Design review: a nanobody against the DUF982 domain-containing protein from Labrys

Target, DUF982 domain-containing protein: MSTIPFHHPVSFRLGKGRVVVVRSVQEALDFLDNRWPEVGDDLYIAARSACLEALMDPGKAKAARYAFIDALGEAGLEPAFEFGFMAAMANSSRHRMSS

Starting nanobody, residues counted straight along the chain: QVQLQESGGGLVQAGGSLRLSCAASGSTSSISSYGWYRQAPGKQRELVAVIMGGKTYYADSVKGRFTISRDNAKNTVYLQMDSLRPEDTAVYYCNAIQKSRRVKEYWGQGTQVTVSS

Computed backbone of the complex, before any changes:
């Protein structure tokens, strides 16, 4: 079965210092189904729905990626960037959620 | 509120067939998808099949052997399981996603399928 890749991977922190990289609709569904923290929320369910839709229509992979990112934000799972980039931004007093 | 009730599980010999049913009741309008998941002891939950808007998806492990279908008049979804193997042994769960003003998700209580060698 063909993997449905995201056009860009989704990277985020899980726990202390651990970075998870999700590269496909199938990987996102696996994370939603098996590795999601215990936070019941509307965006989690919407992300599952969007990823299932993308399994049936690969042209919807980009929408599924954004829905997955929204669910991560709702669960407080911060996006991860290269440490060099984050270090250059460290002159701010704290890391902010994306604007 | 939607309630899902699975039935049709049981003991079957390898190579045999079973048909699972999932009857949906309550406020079933706007259900956008039904799915079957399975979980064997000590293993993670696995997506088996989904039906959404007349389209279907199957996990590679069951493709060609399992068929998901829907009877709208009975508000029932089925999983026809043919050429069963011992590795298909699991509790099978029905799932529904309802898309109205909010996206909601419902799970059944599960039905046991045991495939003996």
């Amino acid at each position: 079965m063909s993997t449905i890749p995201f056009h860009h991977p989704v990277s985020f922190r899980l726990g202390k210092g651990r970075v998870v990289v999700v590269r496909s609709v199938q990987e996102a569904l696996d994370f939603l189904d098996n590795r999601w923290p215990e936070v019941g929320d509307d965006l989690y369910i919407a992300a599952r729905s969007a990823c299932l839709e993308a399994l049936m229509d690969p042209g919807k992979a980009k929408a599924a990626r954004y829905a997955f990112i929204d669910a991560l934000g709702e669960a407080g799972l911060e996006p991860a960037f290269e440490f060099g980039f984050m270090a250059a931004m460290a002159n701010s007093s704290r890391h902010r959620m994306s604007s | 509120q939607v309630q899902l009730q699975e039935s049709g599980g049981g003991l079957v010999q390898a190579g045999g067939s079973l048909r699972l049913s999932c009857a949906a009741s309550g406020s079933t309008s706007s259900i956008s998808s039904y799915g079957w998941y399975r979980q064997a002891p000590g293993k993670q939950r696995e997506l088996v099949a989904v039906i959404m808007g007349g389209k279907t998806y199957y996990a590679d492990s069951v493709k060609g052997r399992f068929t998901i279908s829907r009877d709208n008049a009975k508000n029932t979804v089925y999983l026809q399981m043919d050429s069963l193997r011992p590795e298909d042994t699991a509790v099978y769960y029905c799932n529904a996603i309802q898309k109205s003003r909010r996206v909601k998700e419902y799970w059944g209580q599960g039905t046991q399928v045991t495939v003996s060698s």

Every structure and every change in binding described here was computed by a model; none was measured.

1. The first mutant carried Y57->F in CDR2 + R102->H in CDR3. It ranked about the same as the parent sequence, which stayed in place. Y57 had lain against target residues L55 and M56, and F57 kept both and added M1. R102 had formed a salt bridge with the target's D42, which H102 only grazed. Phenylalanine keeps the aromatic ring that tyrosine offers to these nonpolar neighbors, which probably explains why losing the hydroxyl mattered little. The weakened D42 contact had no visible cost in this pair.

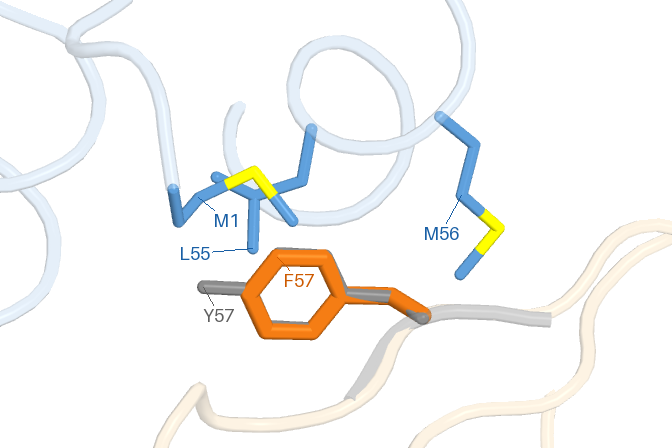
Y57->F beside target residues M1, L55 and M56, with the old side chain in gray, the new one in orange and the target in blue. These views use one predicted model apiece and draw its polar contacts as dashes; a bond that most other predictions lack is treated as absent in the text.

2. Next came M52->D in CDR2 + K99->L and K104->R in CDR3. This mutant ranked far worse, and the parent sequence was kept. M52 had rested on target residues L52, E53 and M56, K99 had paired its charge with E53, and K104 had only brushed I45. The model could not place the new side chains with confidence. A likely contributor is charge: D52 brings a negative group toward E53 while L99 removes the positive one that had answered it. The three swaps were not separated.

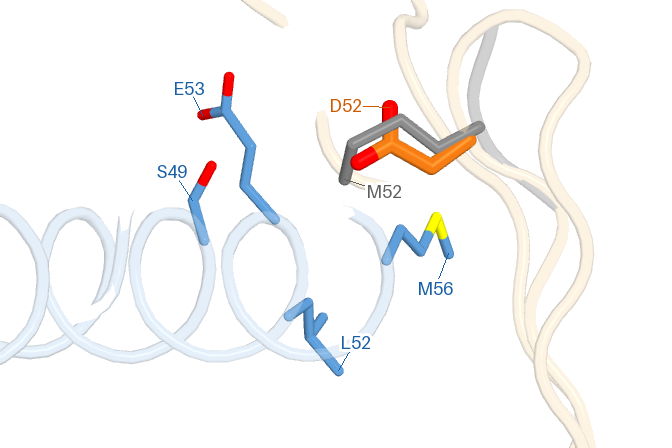
M52->D laid onto the earlier design's pose, near target residues S49, L52, E53 and M56.

3. Two CDR2 positions changed together in K55->F + Y57->Q. The result ranked far worse, so the parent sequence carried on. Before the swaps, K55 lay along the target's M56, and Y57 covered L55 and M56. Afterward neither residue had a reliable position. Y57->Q gives up an aromatic ring over a nonpolar patch, a plausible source of trouble given that F57 had been tolerated, but K55->F may share the blame.

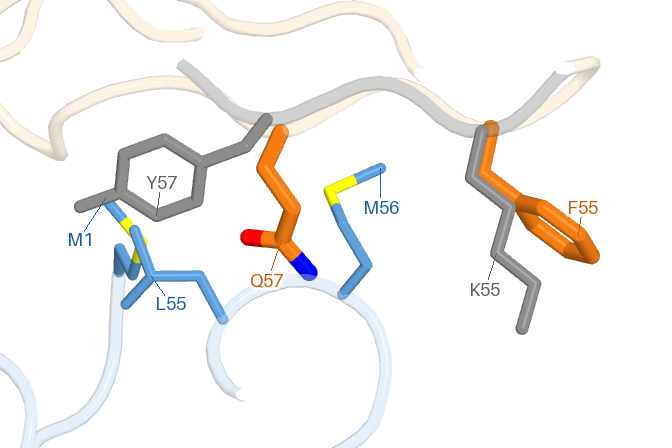
K55->F and Y57->Q near target residues M1, L55 and M56.

4. The triple mutant M52->Y + V103->I + E105->Y altered one CDR2 residue and two in CDR3. It ranked far worse and was dropped. In the parent sequence, M52 touched the target's L52, E53 and M56, V103 sat on I45 and A46, and E105 both leaned on I45 and R48 and formed a salt bridge with R48. None of the replacements could be placed dependably. Tyrosine at 105 has no negative charge to offer R48, which may have hurt; the bulkier side chains at 52 and 103 remain equally possible causes.

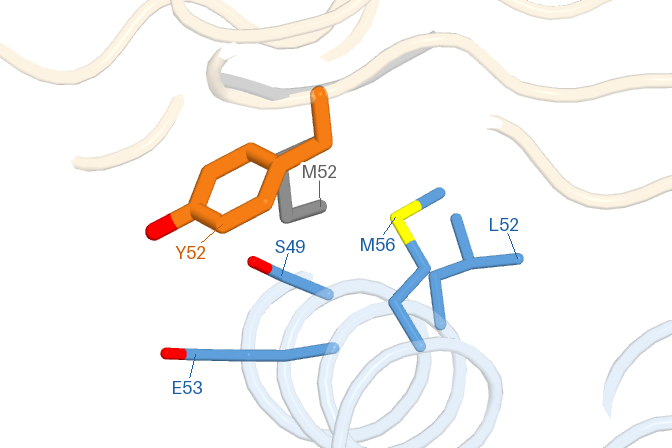
M52->Y laid onto the earlier design's pose, near target residues S49, L52, E53 and M56.

5. K55->W in CDR2 was paired with E105->Q in CDR3. This one ranked worse, a plain loss rather than a large one, and the parent sequence stayed. K55 had been in contact with the target's M56, and E105 with I45 and R48, including the salt bridge to R48. The new interface was not modelled with confidence. Glutamine is close to glutamate in size but uncharged, so the lost charge pairing with R48 is a reasonable suspect, though the large W55 was never tested apart from it.

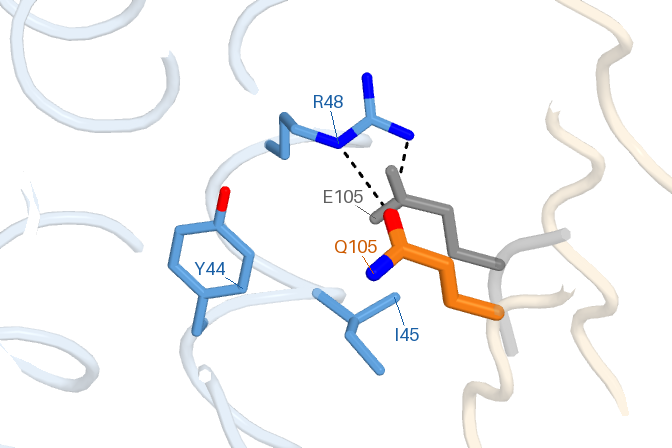
E105->Q near target residues Y44, I45 and R48.

6. Three CDR3 swaps, N95->K + R102->P + E105->L, made the next mutant. It ranked far worse, leaving the parent sequence unchanged. N95 had only skimmed the target's R48, R102 had held a salt bridge with D42, and E105 had held one with R48. The model gave no trustworthy placement for any of the three new residues. Around R48 the swaps add a positive charge and remove a negative one, which probably works against binding there. How much R102->P contributed cannot be told.

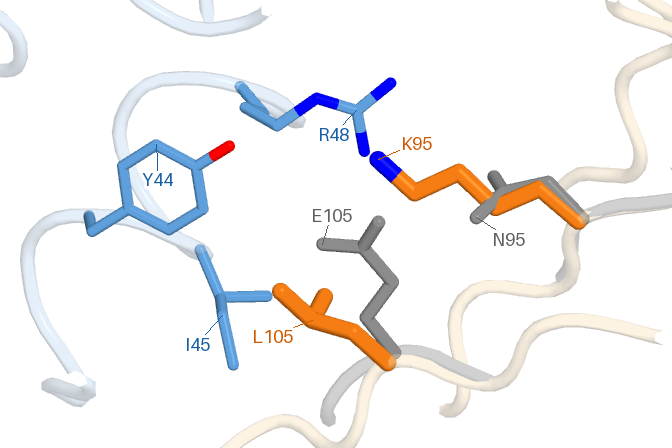
N95->K and E105->L laid onto the earlier design's pose, near target residues Y44, I45 and R48.

7. M52->D + K99->L returned, this time with V103->T in CDR3. The mutant ranked far worse, and the parent sequence held. The old contacts were M52 on the target's L52, E53 and M56, K99 in its salt bridge with E53, and V103 on I45 and A46. All three replacements lacked a confident position. The charge problem at E53 suggested for the earlier mutant with these two swaps fits here as well. V103->T also makes a nonpolar contact more polar, but its own effect was not isolated.

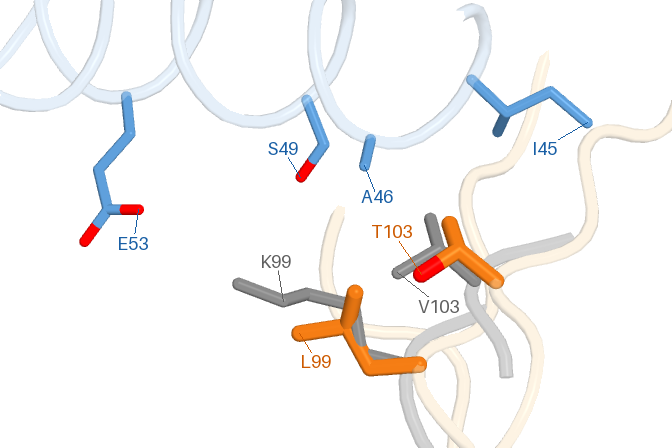
K99->L and V103->T laid onto the earlier design's pose, near target residues I45, A46, S49 and E53.

8. In CDR3, K104->I was combined with E105->D. This mutant ranked better and became the new parent sequence, carrying I104 and D105. Position 104 changed little, since isoleucine grazed the target's I45 just as lysine had. D105 stayed against I45 and kept the salt bridge with R48, while the broader contact with R48 disappeared. The shorter acid therefore preserved the charge pairing, but the listed contacts do not explain why the pair improved the ranking, or which swap deserves the credit.

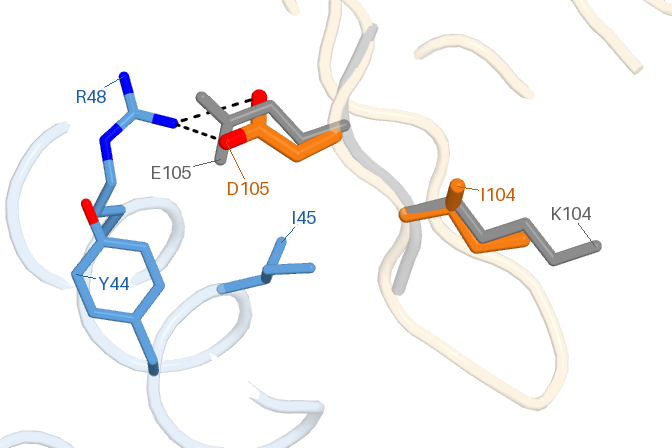
K104->I and E105->D near target residues Y44, I45 and R48.

9. The new parent sequence was then given K55->I in CDR2 + I97->R in CDR3. It ranked far worse and was not carried forward. K55 had lain along the target's M56, and I97 now sat against S49. Neither new residue was placed with confidence. I97->R exchanges a compact nonpolar side chain for a long charged one at a close contact, so poor fit is a fair inference. K55->I came along with it, and the two effects cannot be split.

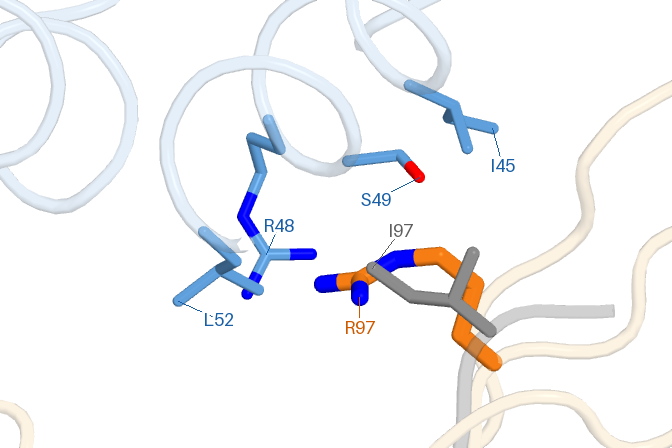
I97->R near target residues I45, R48, S49 and L52.

10. K55->S in CDR2 was tried with I104->K in CDR3, the second swap restoring the original lysine. The mutant ranked about the same, and the parent sequence was retained. S55 still touched the target's M56, and K104 grazed I45 much as I104 had. Elsewhere, I97 lost its contact with S49. Since serine is small and uncharged, position 55 apparently does not depend on a long or charged side chain, at least in this pairing.

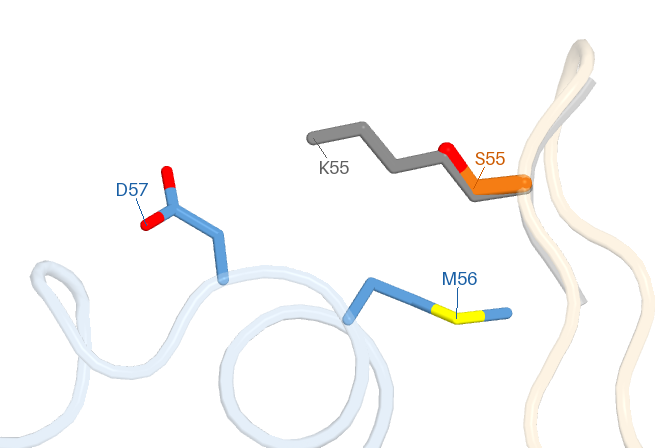
K55->S near target residues M56 and D57.

11. V50->P and M52->K in CDR2 were joined by I104->K in CDR3. This mutant ranked better and became the parent sequence, now with P50, K52, K104 and D105. V50 had touched only the target's M56; P50 reached L52 too. K52 gave up M52's contact with L52 but stayed on E53 and M56 and formed a salt bridge with E53, despite sitting near the like-charged K60. K104 still just grazed I45. The binder's L47 also gained contact with L52, and K55 formed a salt bridge with D57, while R45 came near the target's R48, another like charge. The new positive charge facing E53 is a plausible reason for the gain, though V50->P changed with it.

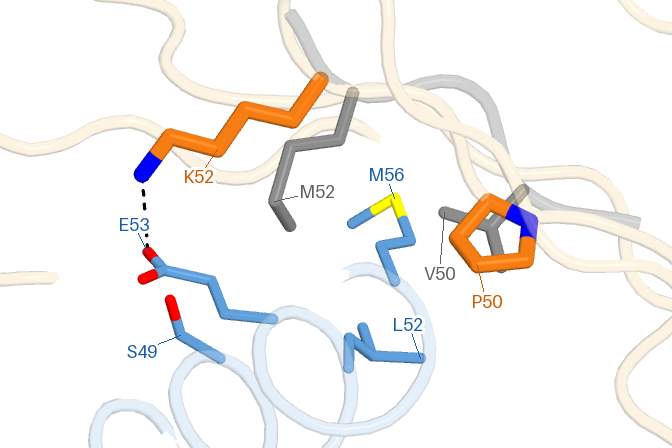
V50->P and M52->K near target residues S49, L52, E53 and M56.

12. On this background came P50->I in CDR2 + K99->L in CDR3. The pair ranked far worse, and the parent sequence stayed. I50 kept P50's contacts with the target's L52 and M56. K99 had made a hydrogen bond to S49 and a salt bridge with E53, whereas L99 only skimmed S49. Y37 gained contact with D33, but R45 lost its salt bridge with that residue. Leucine cannot replace lysine's charge at E53, which may account for part of the drop; P50->I is not cleared by its unchanged contacts.

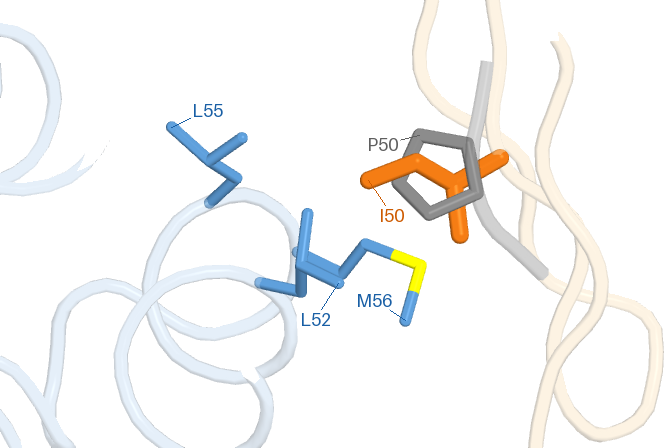
P50->I near target residues L52, L55 and M56.

13. The next mutant combined I51->R in CDR2 + N95->D and R102->Y in CDR3. It ranked far worse, so nothing was carried forward. I51 had grazed the target's M56, N95 had grazed R48, and R102 had formed a salt bridge with D42. No new side chain was confidently placed. Tyrosine cannot supply the charge that arginine gave D42, yet H102 had weakened that contact earlier without a clear penalty. The contacts therefore leave the size of this loss unexplained.

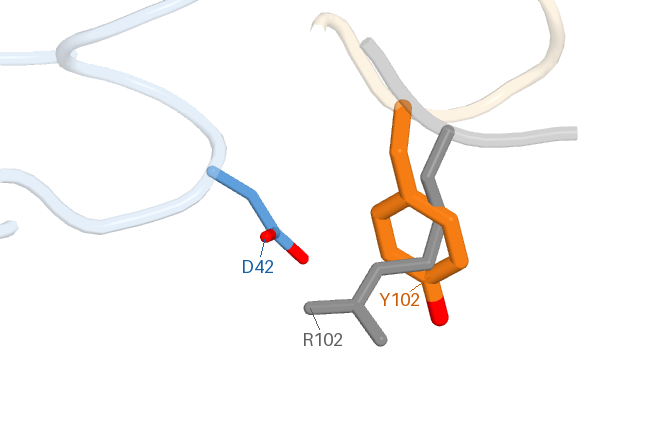
R102->Y laid onto the earlier design's pose, near target residue D42.

14. S33->L in CDR1 was tested together with K55->R in CDR2. The mutant ranked better and became the parent sequence, adding L33 and R55. S33 had no steady contact with the target, while L33 lay against L52. R55 kept contact with the target's M56, touched D57, and made a side-chain hydrogen bond to the backbone of M56, in place of K55's salt bridge with D57. Y37 also gained a hydrogen bond and close contact with D33, and R45 no longer crowded R48. A new nonpolar contact between L33 and L52 probably helped, but the share due to K55->R is unknown.

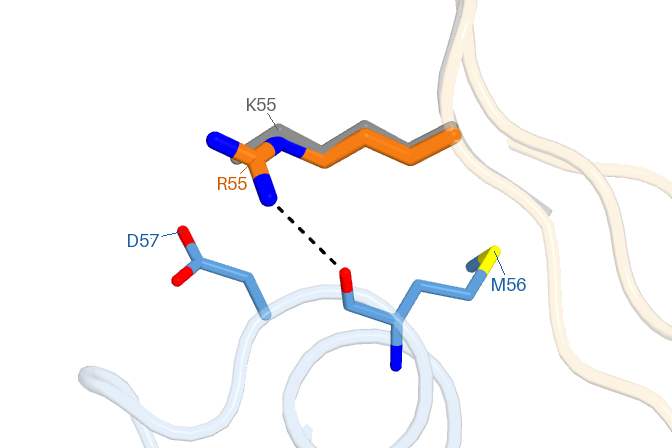
K55->R near target residues M56 and D57.

15. R55->S in CDR2 was combined with I97->M and D105->E in CDR3. It ranked about the same, and the parent sequence was kept. S55 only skimmed the target's M56, losing the arginine's hydrogen bond and its contact with D57. M97 touched both R48 and S49, and E105 kept the salt bridge with R48 while leaving I45. Q44 gained a hydrogen bond to the backbone of N34, and R102 a closer contact with D42, while Y37 lost D33 and N95 lost its hydrogen bond to R48. The conserved negative charge at 105 probably helped hold the ranking level.

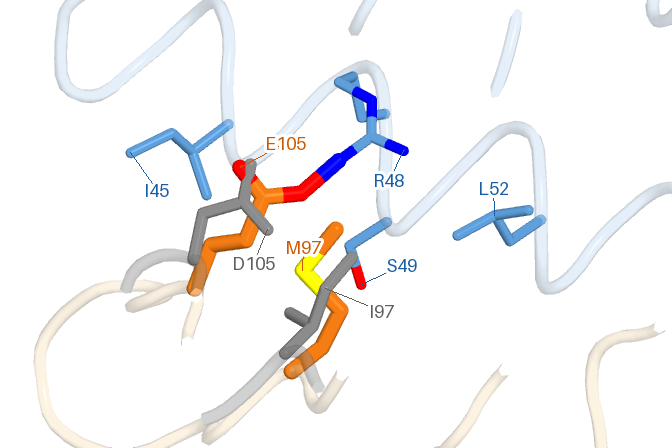
I97->M and D105->E near target residues I45, R48, S49 and L52.

16. Two more CDR3 positions changed in R101->G + V103->L. The ranking was about the same, and the parent sequence remained. Position 101 had no steady target contact before or after. L103 rested on the target's I45 and A46 just as V103 had, which fits the similar nonpolar character of the two side chains. K99 lost its salt bridge with E53 in this model, yet the ranking did not move, so that one contact may not be decisive when K52 is also present.

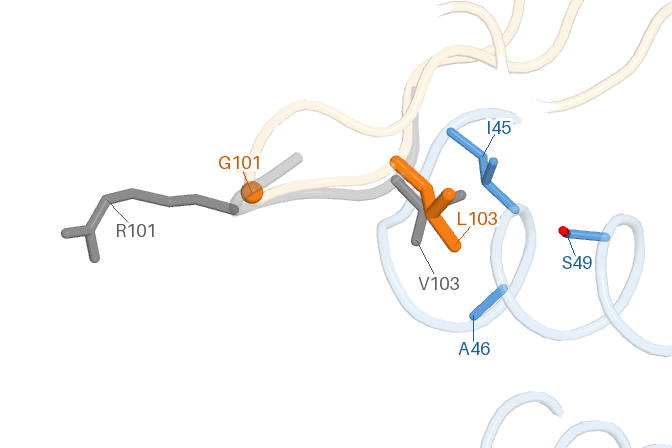
R101->G and V103->L near target residues I45, A46 and S49.

17. P50->I came back in CDR2, now with D105->Y in CDR3. This mutant ranked far worse, and the parent sequence stayed. P50 had lain against the target's L52 and M56, and D105 had touched I45 while forming its salt bridge with R48. Neither replacement had a dependable position. Y105 lacks the negative charge that faced R48, a likely handicap, but P50->I could also have contributed.

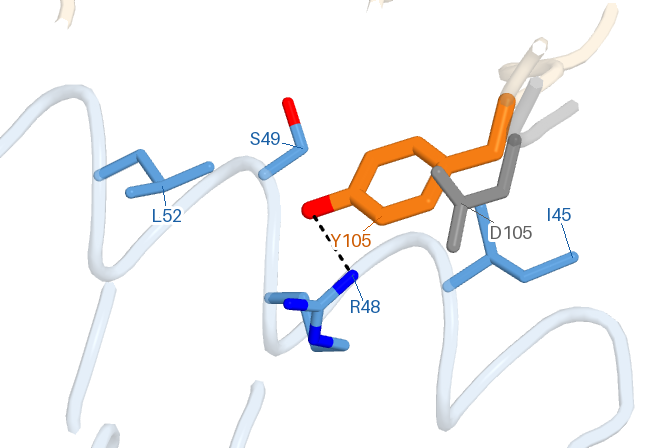
D105->Y near target residues I45, R48, S49 and L52.

18. The neighboring CDR2 swaps Y57->G + Y58->K came next. The mutant ranked worse, and the parent sequence was not replaced. Y57 had covered the target's L55 and M56, whereas G57 merely grazed M1 and M56. Y58 had no steady contact, and K58 only brushed M1. P50 also lost its contact with L52. Glycine has no side chain to cover the nonpolar patch, which is the likeliest reason for the drop, although Y58->K was not tested alone.

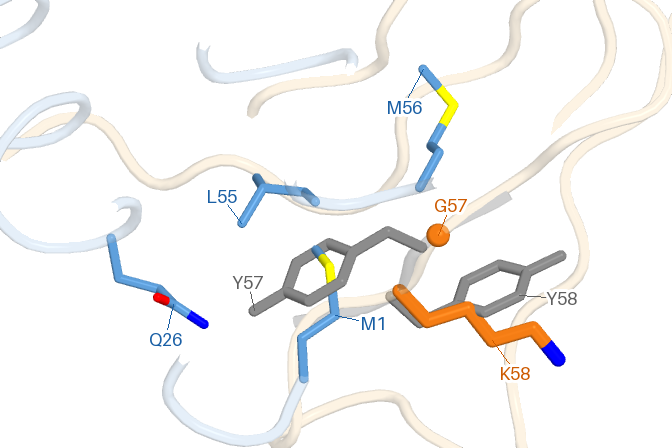
Y57->G and Y58->K near target residues M1, Q26, L55 and M56.

The best design was therefore the parent sequence established by S33->L + K55->R. It differs from the start by S33->L, V50->P, M52->K, K55->R and E105->D, and was predicted to rank far better than the starting nanobody.

Final nanobody: QVQLQESGGGLVQAGGSLRLSCAASGSTSSISLYGWYRQAPGKQRELVAPIKGGRTYYADSVKGRFTISRDNAKNTVYLQMDSLRPEDTAVYYCNAIQKSRRVKDYWGQGTQVTVSS

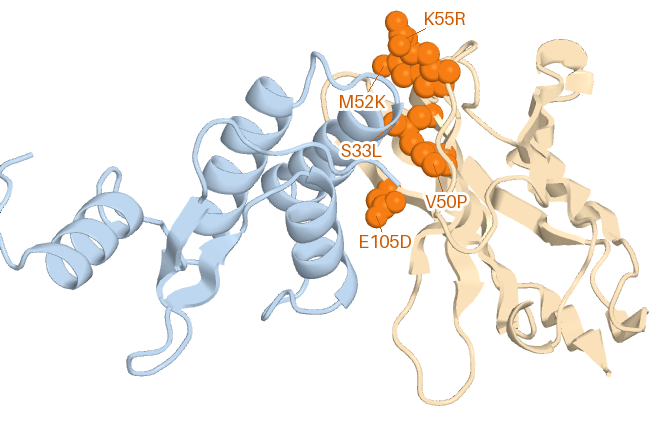
The whole final complex, with the target in pale blue, the binder in pale orange and the side chains that differ from the start as orange spheres.

What this target wants from a binder, as far as the predictions show, is nonpolar cover over its L52, L55 and M56, with charges matched around that patch. They favor an aromatic residue at binder position 57: phenylalanine held level, while the mutants with glutamine or glycine fell. L33 and P50 appear in the best design against L52, but each arrived with other swaps, and both mutants with I50 ranked far worse alongside a second change.

Positive charge suits the side facing the target's E53. K52 came in with a gain, and every mutant with L99 or D52 ranked far worse, always in combination. The K99 salt bridge itself could vanish from the model without a penalty, so its weight is uncertain. At 105 the predictions favor an acid facing R48. Aspartate arrived with a gain and glutamate later held level in a mixed mutant, while those with tyrosine, glutamine or leucine all lost ground.

Position 103 tolerated leucine in place of valine against I45 and A46; the mutants with isoleucine or threonine failed among other changes. Position 97 tolerated methionine, whereas arginine appeared only in a losing pair. Position 55 is more forgiving: arginine is in the best design, and serine twice held level, but phenylalanine, tryptophan and isoleucine appeared only in mutants that ranked lower. R102 pairs with D42, yet histidine was tolerated, so that charge looks useful rather than essential. The predictions advise against placing negative charge beside E53, removing it beside R48, or stripping the ring from position 57.